Reading a nanobody's contacts with a bacterial archease domain

How does a small binder hold a surface that is greasy in the middle and charged around it? The target is an archease domain-containing protein from Bacteria. The region considered here offers Leu10, Leu17, Ile40, Leu115 and Leu142, which favor oily partners. Near them lie positive Lys6, Arg46 and Lys114, and negative Asp16, Asp39 and Glu43, which favor opposite charges or hydrogen bonds. A good binder has to satisfy both kinds of neighbor.

Target sequence: MTRFRKPYRLITHTADLGMEVRGMNLPDLFAQAGWSFFDIMMEARRIDLRQERPIAVKAPDREALLVAWLGELLYLFESRQLVFGMFTIQSLTSHTIQALGRGELFDSEKHGLKLAVKAVTYHQLRIWQEKGIWKARVIFDL

The binder is a nanobody, which meets its target mainly through three loops, CDR1, CDR2 and CDR3. Residues are numbered sequentially along each chain.

Starting design: DVQLQASGGGSVQAGGSLRLSCVASQNISQFALLGWYRQVPGSQRERVALIHEETILYAGSVEGRFTISRDNAKNSIYLQMNNLKPEDSAVYYCRAAGLGSYWGQGTQVTVSS

Computed backbone of the complex, before any changes:
């Protein structure tokens, strides 16, 4: 166990990698999932909070919303070279999320892209509560 | 383009040991993910053991019996397999992934009861 306690642990499914993420409540779970997503690909702790971007996503249910949320982060990384080190969840329903993402432009020397994620999948996707802690399981295509 | 060459498979009696090796054509320190997977005909390829950064994961069925390791100087990934069981019989594939994802050609492990 590291001194900095990451909000996730790695899991696997077939040949793909995933994560189990924890949060104190549902908004925190989505924020931690976003951070964990970048930490799997790069050194998320090296992302400085230089700029702020509103992020809004909708989906038909909470599990689909989580995939859509992480999918939007992947899209912003791929299309705009944006990486985020912190999220403030402004509103969260079972169908929508409104957030502020704080981060900067991706810098390969600074952040160190170490693993490419091709897609966020629905496979074994789950959000649940366990002993007062919210958790989610997400599997990525590599 | 990265080439991975797997070797060390063979036939062994239950309870025996084998050591698999996988040699890369390029420096393996460039890959965030190194692993061993296995596949029986008609099934999906599944993770046996992997290294992601400093984290090591094992399939529950092999934990305590198998050990993944690496030797960066030799560009090699290893799987030490002890106390082998017939259900461990499969083709074993090594993998290295980072900005790209590469697979070895596979090495057959056959464990007879």
């Amino acid at each position: 166990m590291t001194r900095f306690r990451k909000p996730y642990r790695l899991i696997t499914h077939t040949a793909d990698l995933g994560m189990e993420v924890r949060g104190m409540n549902l908004p925190d779970l989505f924020a931690q999932a976003g951070w964990s997503f970048f930490d799997i690909m790069m050194e998320a702790r090296r992302i400085d909070l230089r700029q702020e971007r509103p992020i809004a996503v909708k989906a038909p249910d909470r599990e689909a919303l989580l995939v859509a949320w992480l999918g939007e982060l992947l899209y912003l990384f791929e299309s705009r070279q944006l990486v985020f080190g912190m999220f403030t969840i402004q509103s969260l329903t079972s169908h929508t999320i409104q957030a502020l993402g704080r981060g900067e432009l991706f810098d390969s020397e600074k952040h160190g892209l170490k693993l490419a994620v091709k897609a966020v999948t629905y496979h074994q996707l789950r959000i649940w509560q366990e002993k007062g802690i919210w958790k989610a399981r997400v599997i990525f295509d590599l | 383009d990265v080439q991975l060459q797997a070797s060390g498979g063979g036939s062994v009696q239950a309870g025996g040991s084998l050591r698999l090796s996988c040699v890369a054509s390029q420096n393996i320190s460039q890959f965030a993910l190194l692993g061993w997977y296995r596949q029986v005909p008609g099934s999906q390829r599944e993770r046996v053991a992997l290294i992601h950064e400093e984290t090591i994961l094992y399939a529950g069925s092999v934990e305590g019996r198998f050990t993944i390791s690496r030797d960066n100087a030799k560009n090699s990934i290893y799987l030490q397999m002890n106390n082998l069981k017939p259900e461990d019989s499969a083709v074993y594939y090594c993998r290295a992934a980072g900005l790209g994802s590469y697979w070895g050609q596979g090495t057959q492990v056959t464990v007879s009861s």

All the structures and all the shifts in binding below are computed; nothing here was measured. Each step tries one or two swaps on the reference, the best design so far. The first reference is the starting design, which the model cannot place reliably on the target, so its residues have no dependable contacts to report.

Problem: Gly98 sits in CDR3 of the binder and has no side chain. The swap is G98N, which adds a polar one. Would it hurt the binder's grip on the target?

Solution: Yes, the prediction is weaker binding, and the reference stays as it is. The variant has no reliable placement either, so no contact explains the result.

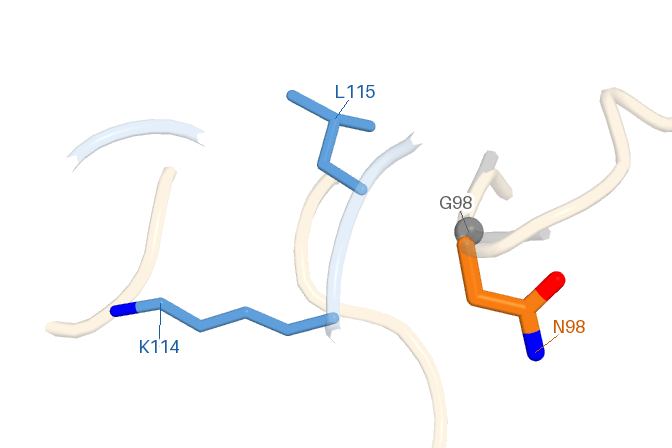
Close-up of G98N, with the old side chain gray, the new one orange, and the target's Lys114 and Leu115 blue. Here and below, any dashes link polar atoms that lie close in one sampled model; the description keeps to bonds found in a majority of the models.

Problem: Two CDR3 swaps come together on the same reference. R95L trades a positive side chain for an oily one, and G98E puts a negative side chain where there was none. Would the pair make the binder better?

Solution: Probably not; it is predicted to be worse, and neither swap is kept. Again the model finds no dependable placement, so the blame cannot be divided between them.

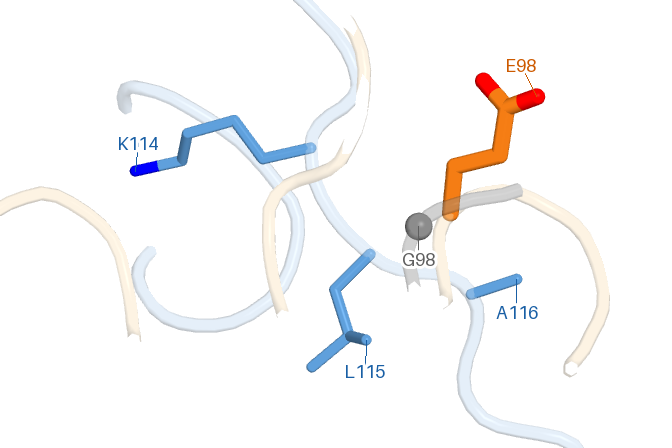
Close-up of G98E, with the target's Lys114, Leu115 and Ala116.

Problem: The next pair spans two loops. T55F puts a large aromatic ring in CDR2, and L99D replaces an oily CDR3 side chain with a negative one. True or false: compared with the reference, this changes binding very little?

Solution: False; binding is predicted to deteriorate, and the starting design remains the reference. With no trustworthy contacts before or after, the cause stays open.

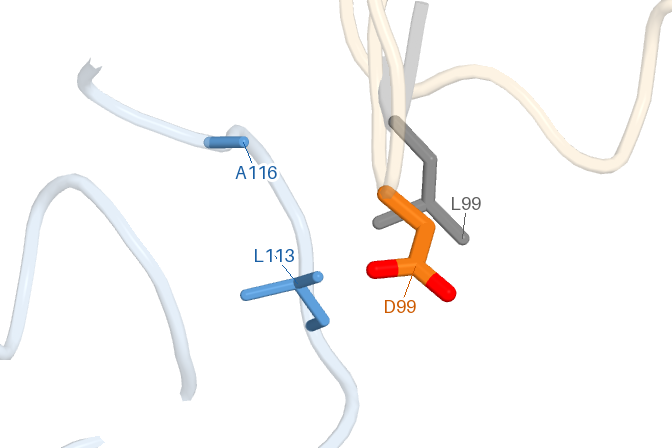
Close-up of L99D, with the target's Leu113 and Ala116.

Problem: Both swaps now fall in CDR2. H52Y replaces histidine with a larger aromatic residue, and T55V replaces a polar side chain with an oily one of similar size. Should the pair be considered a gain-of-binding variant?

Solution: Yes, a large predicted gain. Both swaps are carried forward, and the new reference has a placement that can be read. Tyr52 lies against the target's Leu10, Leu17 and Leu115, and its side chain hydrogen-bonds to the backbone of Ile40. Val55 rests on Leu10. Oily and aromatic surface probably suits this greasy patch, though the step does not show which swap matters more.

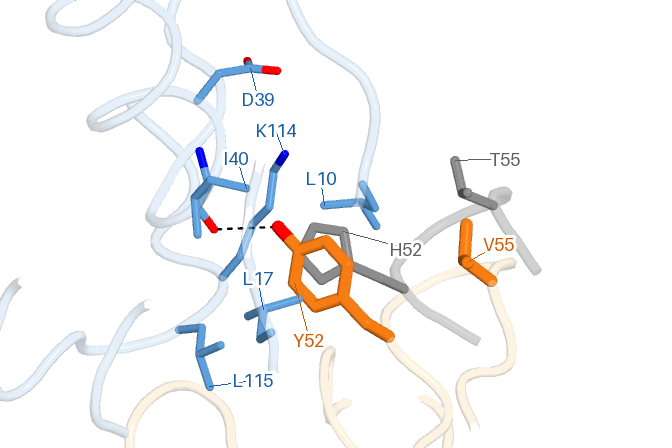
Close-up of H52Y and T55V, with the target's Leu10, Leu17, Asp39, Ile40, Lys114 and Leu115.

Problem: In the reference, Leu50 of CDR2 only grazes the target's Ala15, while Leu57 has light contact with Ile11, Thr14, Ala15, Asp16 and Leu17. The swaps are L50Y and L57I. Would this variant outcompete the reference?

Solution: No, plausibly it would lose; predicted binding is worse, and neither swap is kept. Tyr50 gains Leu17 and Ile57 gains Thr12, but the binder shifts. Its Arg47 gives up a salt bridge with the target's Asp16, and its Leu33 leaves Leu115. Those losses may outweigh the gains.

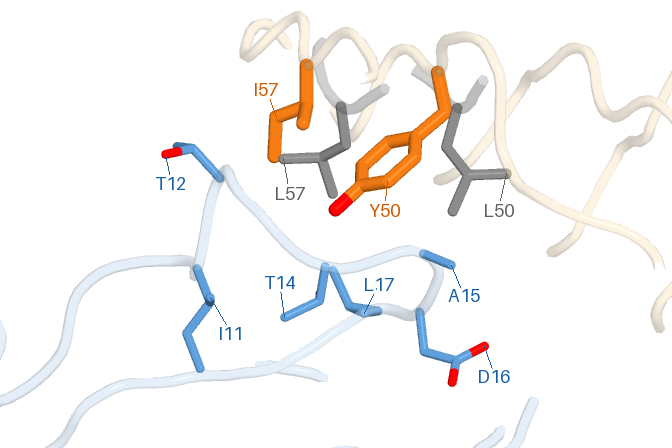
Close-up of L57I and L50Y, with the target's Ile11, Thr12, Thr14, Ala15, Asp16 and Leu17.

Problem: Ala97 in CDR3 has slight contact with the target's Lys114 and Leu115. The swap A97V makes it a little bulkier and oilier. Keep, cut, or indifferent?

Solution: Indifferent; predicted binding is about flat, and the reference does not change. Val97 reaches Leu115 and Leu142, while the binder's Leu33 trades Leu115 for Leu17. One oily contact seems to be exchanged for another.

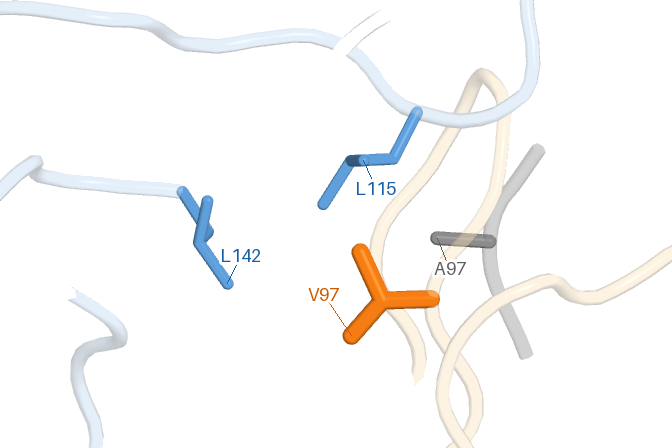
Close-up of A97V, with the target's Leu115 and Leu142.

Problem: Val55 of CDR2 rests on the target's Leu10, and Gly98 of CDR3 lightly meets Lys114, Leu115 and Ala116. The swaps are V55I and G98N. Would they hurt the binder's grip?

Solution: Yes, binding is predicted to weaken, and the reference stands. Ile55 still covers Leu10, and Asn98 forms a backbone-to-backbone hydrogen bond with Ala116. Leu57 also gains Thr12. Elsewhere, Glu53 loses its packing against Lys114, and Glu63 loses a hydrogen bond to His13. These losses may cost more than the new contacts bring.

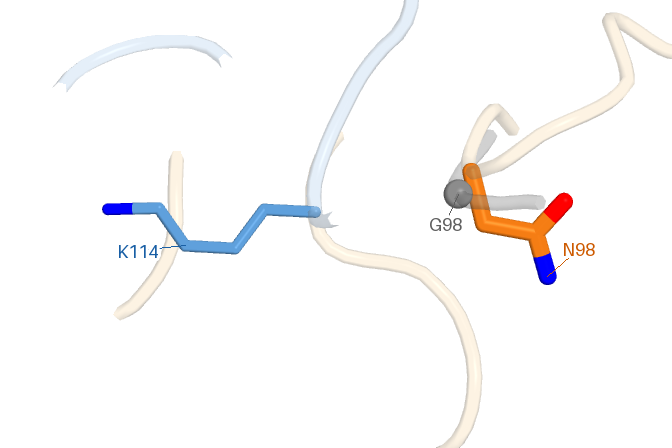
Close-up of G98N, with the target's Lys114.

Problem: Glu53 in CDR2 forms a salt bridge with the target's Lys114, though it also sits near Glu43, which has the same charge. Gly98 makes its light contacts with Lys114, Leu115 and Ala116. Would E53Y with G98K make the binder better?

Solution: Probably not; it looks far worse in the prediction, and both swaps are dropped. The reliable placement is gone. Tyrosine cannot replace the negative charge that pairs with Lys114, and Lys98 brings a positive charge close to that same lysine, so either swap could be harmful.

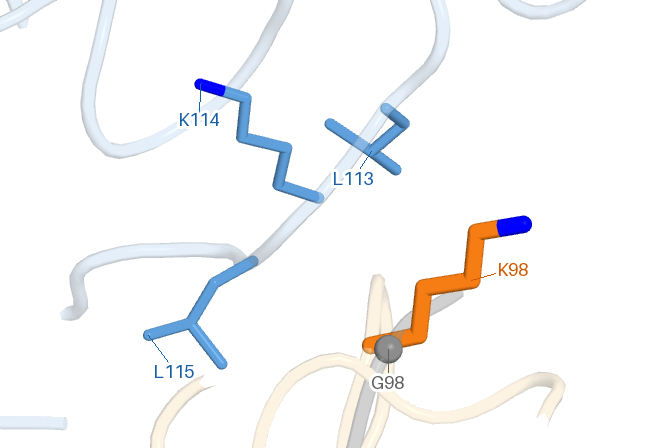
Close-up of G98K, with the target's Leu113, Lys114 and Leu115.

Problem: Leu57 touches Ile11, Thr14, Ala15, Asp16 and Leu17 lightly, and Ala59, also in CDR2, grazes Thr14 and Ala15. The swaps are L57M and A59Y. True or false: binding changes very little compared with the reference?

Solution: False; binding is predicted to deteriorate greatly, so the reference is kept. No dependable contacts remain to be read. Tyrosine is far larger than alanine and may not fit at position 59, but L57M could contribute too.

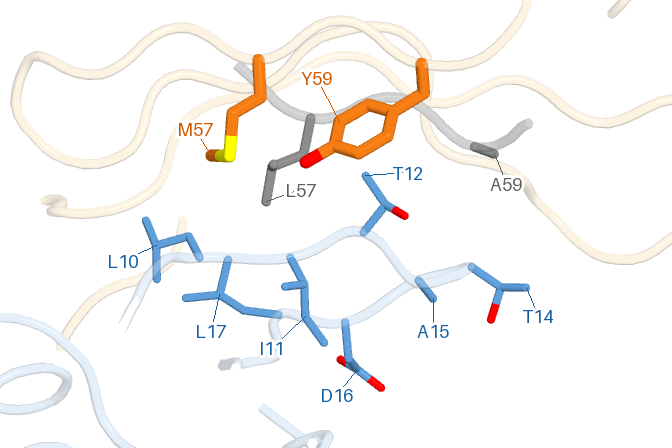
Close-up of L57M and A59Y, with the target's Leu10, Ile11, Thr12, Thr14, Ala15, Asp16 and Leu17.

Problem: Glu53 is swapped by itself this time. In the reference it pairs with the target's Lys114 and has like-charged Glu43 nearby. Should E53L, which removes the charge and keeps an oily side chain, be considered a gain-of-binding variant?

Solution: No, it is predicted to lose a great deal of binding, and the reference keeps Glu53. The model no longer settles on a placement. Since this is the only swap, the loss belongs to it, and the likely reason is that leucine cannot form a salt bridge with lysine.

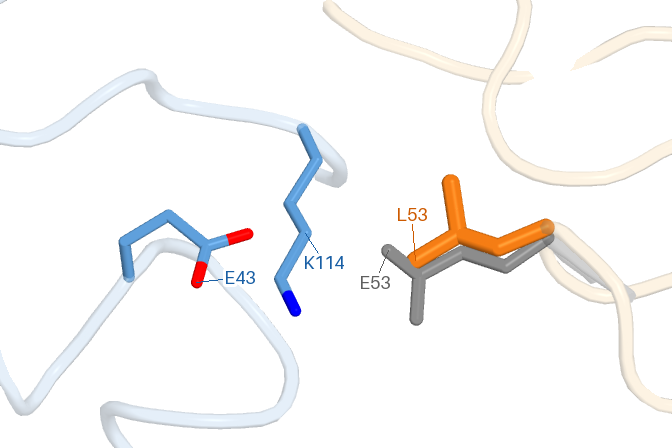
Close-up of E53L, with the target's Glu43 and Lys114.

Problem: Tyr52 covers Leu10, Leu17 and Leu115 and hydrogen-bonds to the backbone of Ile40. Tyr58, also in CDR2, hydrogen-bonds backbone to backbone with Thr14 and Ala15. Would Y52I with Y58I outcompete the reference?

Solution: Plausibly not; the two look evenly matched in the prediction, and the reference stays. Ile52 keeps Leu10 and Leu17 but gives up the hydrogen bond, and Ile58 has only loose contact. The binder shifts: Arg47 loses Asp16 and Ala15, while Glu53 gains a salt bridge with Lys6 and Leu57 gains Ala15 and Asp16. Gains and losses may roughly cancel.

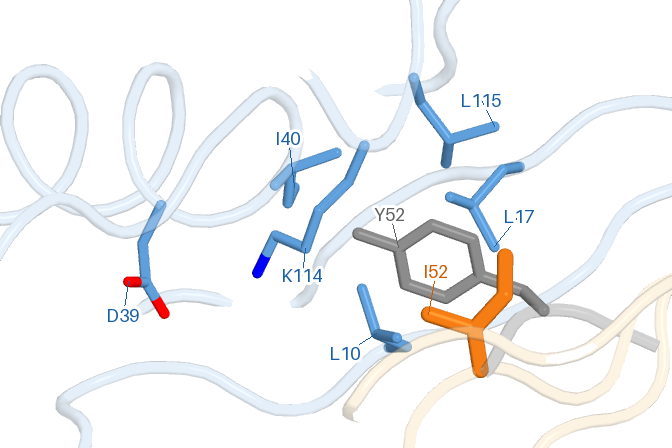
Close-up of Y52I, with the target's Leu10, Leu17, Asp39, Ile40, Lys114 and Leu115.

Problem: Tyr52 has the contacts just described, and Arg95 in CDR3 lightly touches the target's Leu142. The swaps are Y52T and R95F. Keep, cut, or indifferent?

Solution: Cut; predicted binding is far worse, and no dependable placement survives. Threonine is smaller and more polar than tyrosine, so it probably covers the leucines poorly. R95F also removes a positive charge, and the step cannot separate the two.

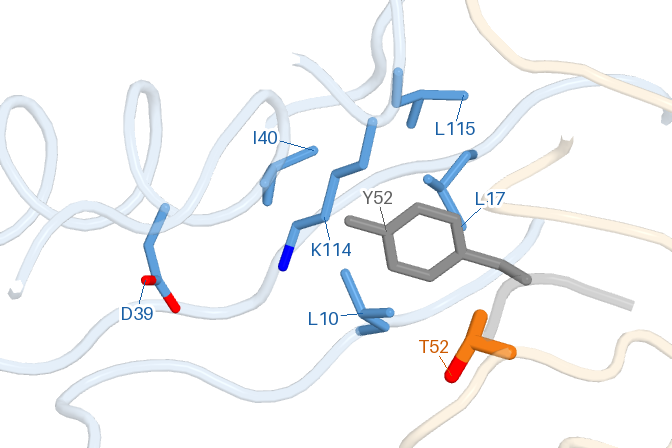
Close-up of Y52T, with the target's Leu10, Leu17, Asp39, Ile40, Lys114 and Leu115.

Problem: Ala32 in CDR1 rests against the target's Lys114. The swap A32P is joined by Y52I, which removes the tyrosine that covers the leucines and bonds to Ile40. Would the variant hurt the binder's grip?

Solution: Yes, a large predicted loss, and neither swap is kept. There are no reliable contacts to compare. Y52I held steady alongside Y58I, so suspicion leans toward A32P, perhaps because proline stiffens the loop. That is not proof.

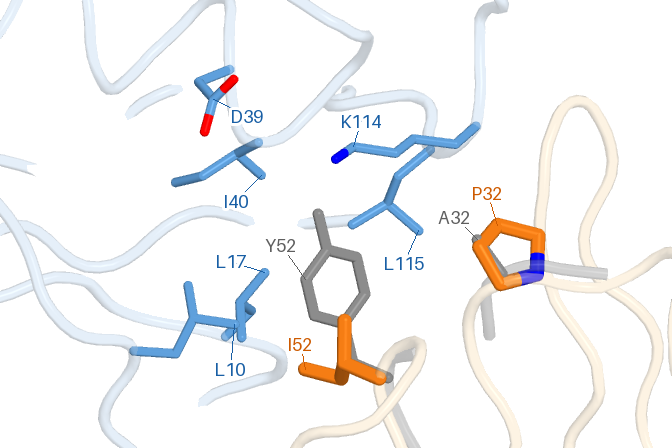
Close-up of Y52I and A32P, with the target's Leu10, Leu17, Asp39, Ile40, Lys114 and Leu115.

Problem: Leu57 has its light contacts from Ile11 to Leu17, and Arg95 touches Leu142. Would L57V, a slightly smaller oily residue, together with R95F make the binder better?

Solution: Probably not; it looks far worse in the prediction, and the reference holds. Val57 meets Thr12, and Phe95 still only brushes Leu142. Arg47 turns to Thr12 and loses its salt bridge with Asp16, Leu33 leaves Leu115, and Tyr58 loses a backbone bond to Thr14. Tyr37 gains a hydrogen bond to the backbone of Ala15. The lost salt bridge may matter, but the contacts do not fully account for so large a drop.

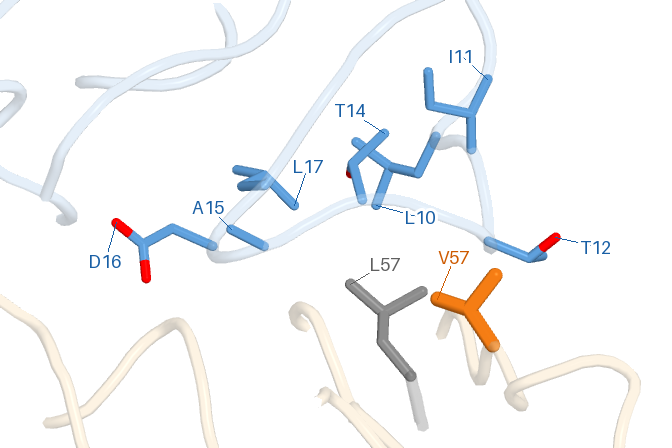
Close-up of L57V, with the target's Leu10, Ile11, Thr12, Thr14, Ala15, Asp16 and Leu17.

Problem: Ile56 in CDR2 has no lasting contact with the target. The swap I56K exchanges an oily side chain for a positive one. True or false: this changes binding very little compared with the reference?

Solution: False; binding is predicted to improve, and I56K joins the reference. Lys56 has no steady contact either. The binder's Leu33 gains Leu142, but the contacts do not show how the swap brings that about.

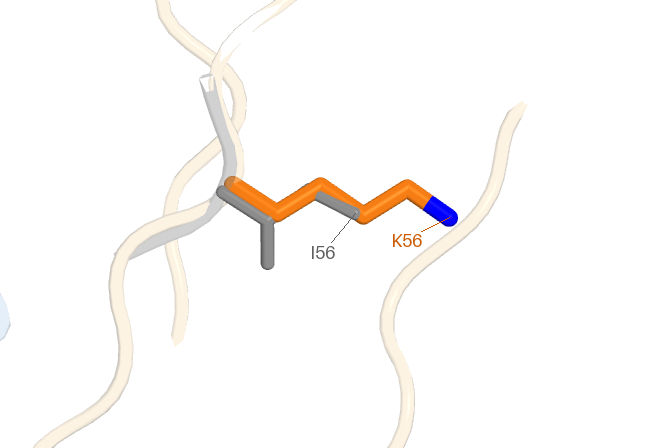
Close-up of I56K, where no target residue is close enough to be drawn.

Problem: Glu54 in CDR2 has no steady contact, and Leu99 in CDR3 lies against the target's Leu113. E54D shortens a negative side chain, and L99H replaces an oily one with a polar ring. Should the pair be considered a gain-of-binding variant?

Solution: Yes, it is predicted to gain binding, and both swaps are carried forward. Asp54 still has no lasting contact, but His99 hydrogen-bonds to Arg46. The binder shifts, so that Tyr52 also bonds to Lys114, and Glu53 forms a salt bridge with Lys6 and reaches Leu10. Ala32 loses Lys114, Leu33 loses Leu142 and Arg47 loses Ala15. The new polar contacts may outweigh these losses, but the two swaps are not separated.

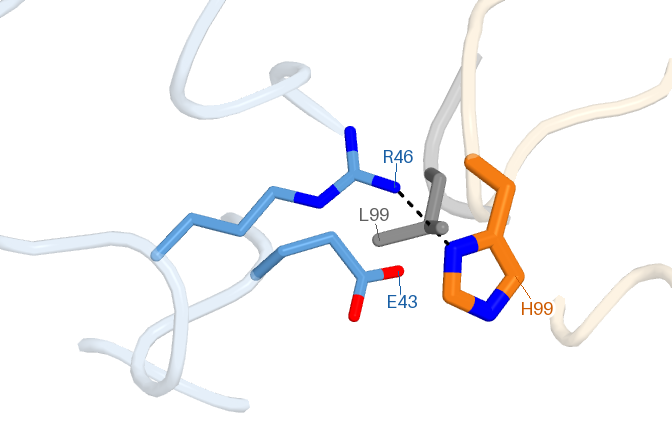
Close-up of L99H, with the old binder laid onto the new placement and the target's Glu43 and Arg46 drawn.

The last reference is the overall best, predicted to be far better than the start. It carries H52Y, T55V, I56K, E54D and L99H. Whether it really binds is unknown.

Final design: DVQLQASGGGSVQAGGSLRLSCVASQNISQFALLGWYRQVPGSQRERVALIYEDVKLYAGSVEGRFTISRDNAKNSIYLQMNNLKPEDSAVYYCRAAGHGSYWGQGTQVTVSS

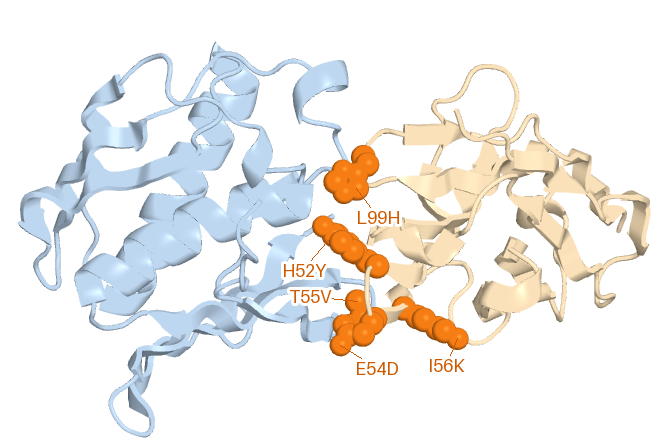
The whole final complex, with the target pale blue, the binder pale orange, and the side chains that differ from the start as orange spheres.

What does this target want from a binder? The predictions favor a CDR2 that combines oily surface with one well-placed negative charge. Position 52 wants a large side chain that covers Leu10, Leu17 and Leu115. Tyrosine also adds hydrogen bonds; isoleucine held steady in one pairing and failed in another, and threonine fared badly beside R95F. Position 55 suits a small oily residue such as valine over Leu10.

Position 53 gives the clearest lesson: keep glutamate, which can pair with Lys114 or Lys6, because losing its charge is predicted to be very costly. Leucine is the safest choice at 57, since isoleucine, methionine and valine all came out worse, though always with a partner swap.

In CDR3, the predictions favor keeping Arg95, which in the final design hydrogen-bonds to the backbone of Leu113 and Lys114. Every swap there did worse, again never alone. Position 97 tolerates alanine or valine. Gly98 is best left alone, since asparagine, glutamate and lysine all failed to help. Histidine at 99 can reach Arg46, though its benefit is not separated from E54D. Lysine at 56 is favored for reasons the contacts leave unclear.

The main things to avoid are removing the charge at 53, proline at 32 and a bulky residue at 59, with the last two less certain because each was tried only in company.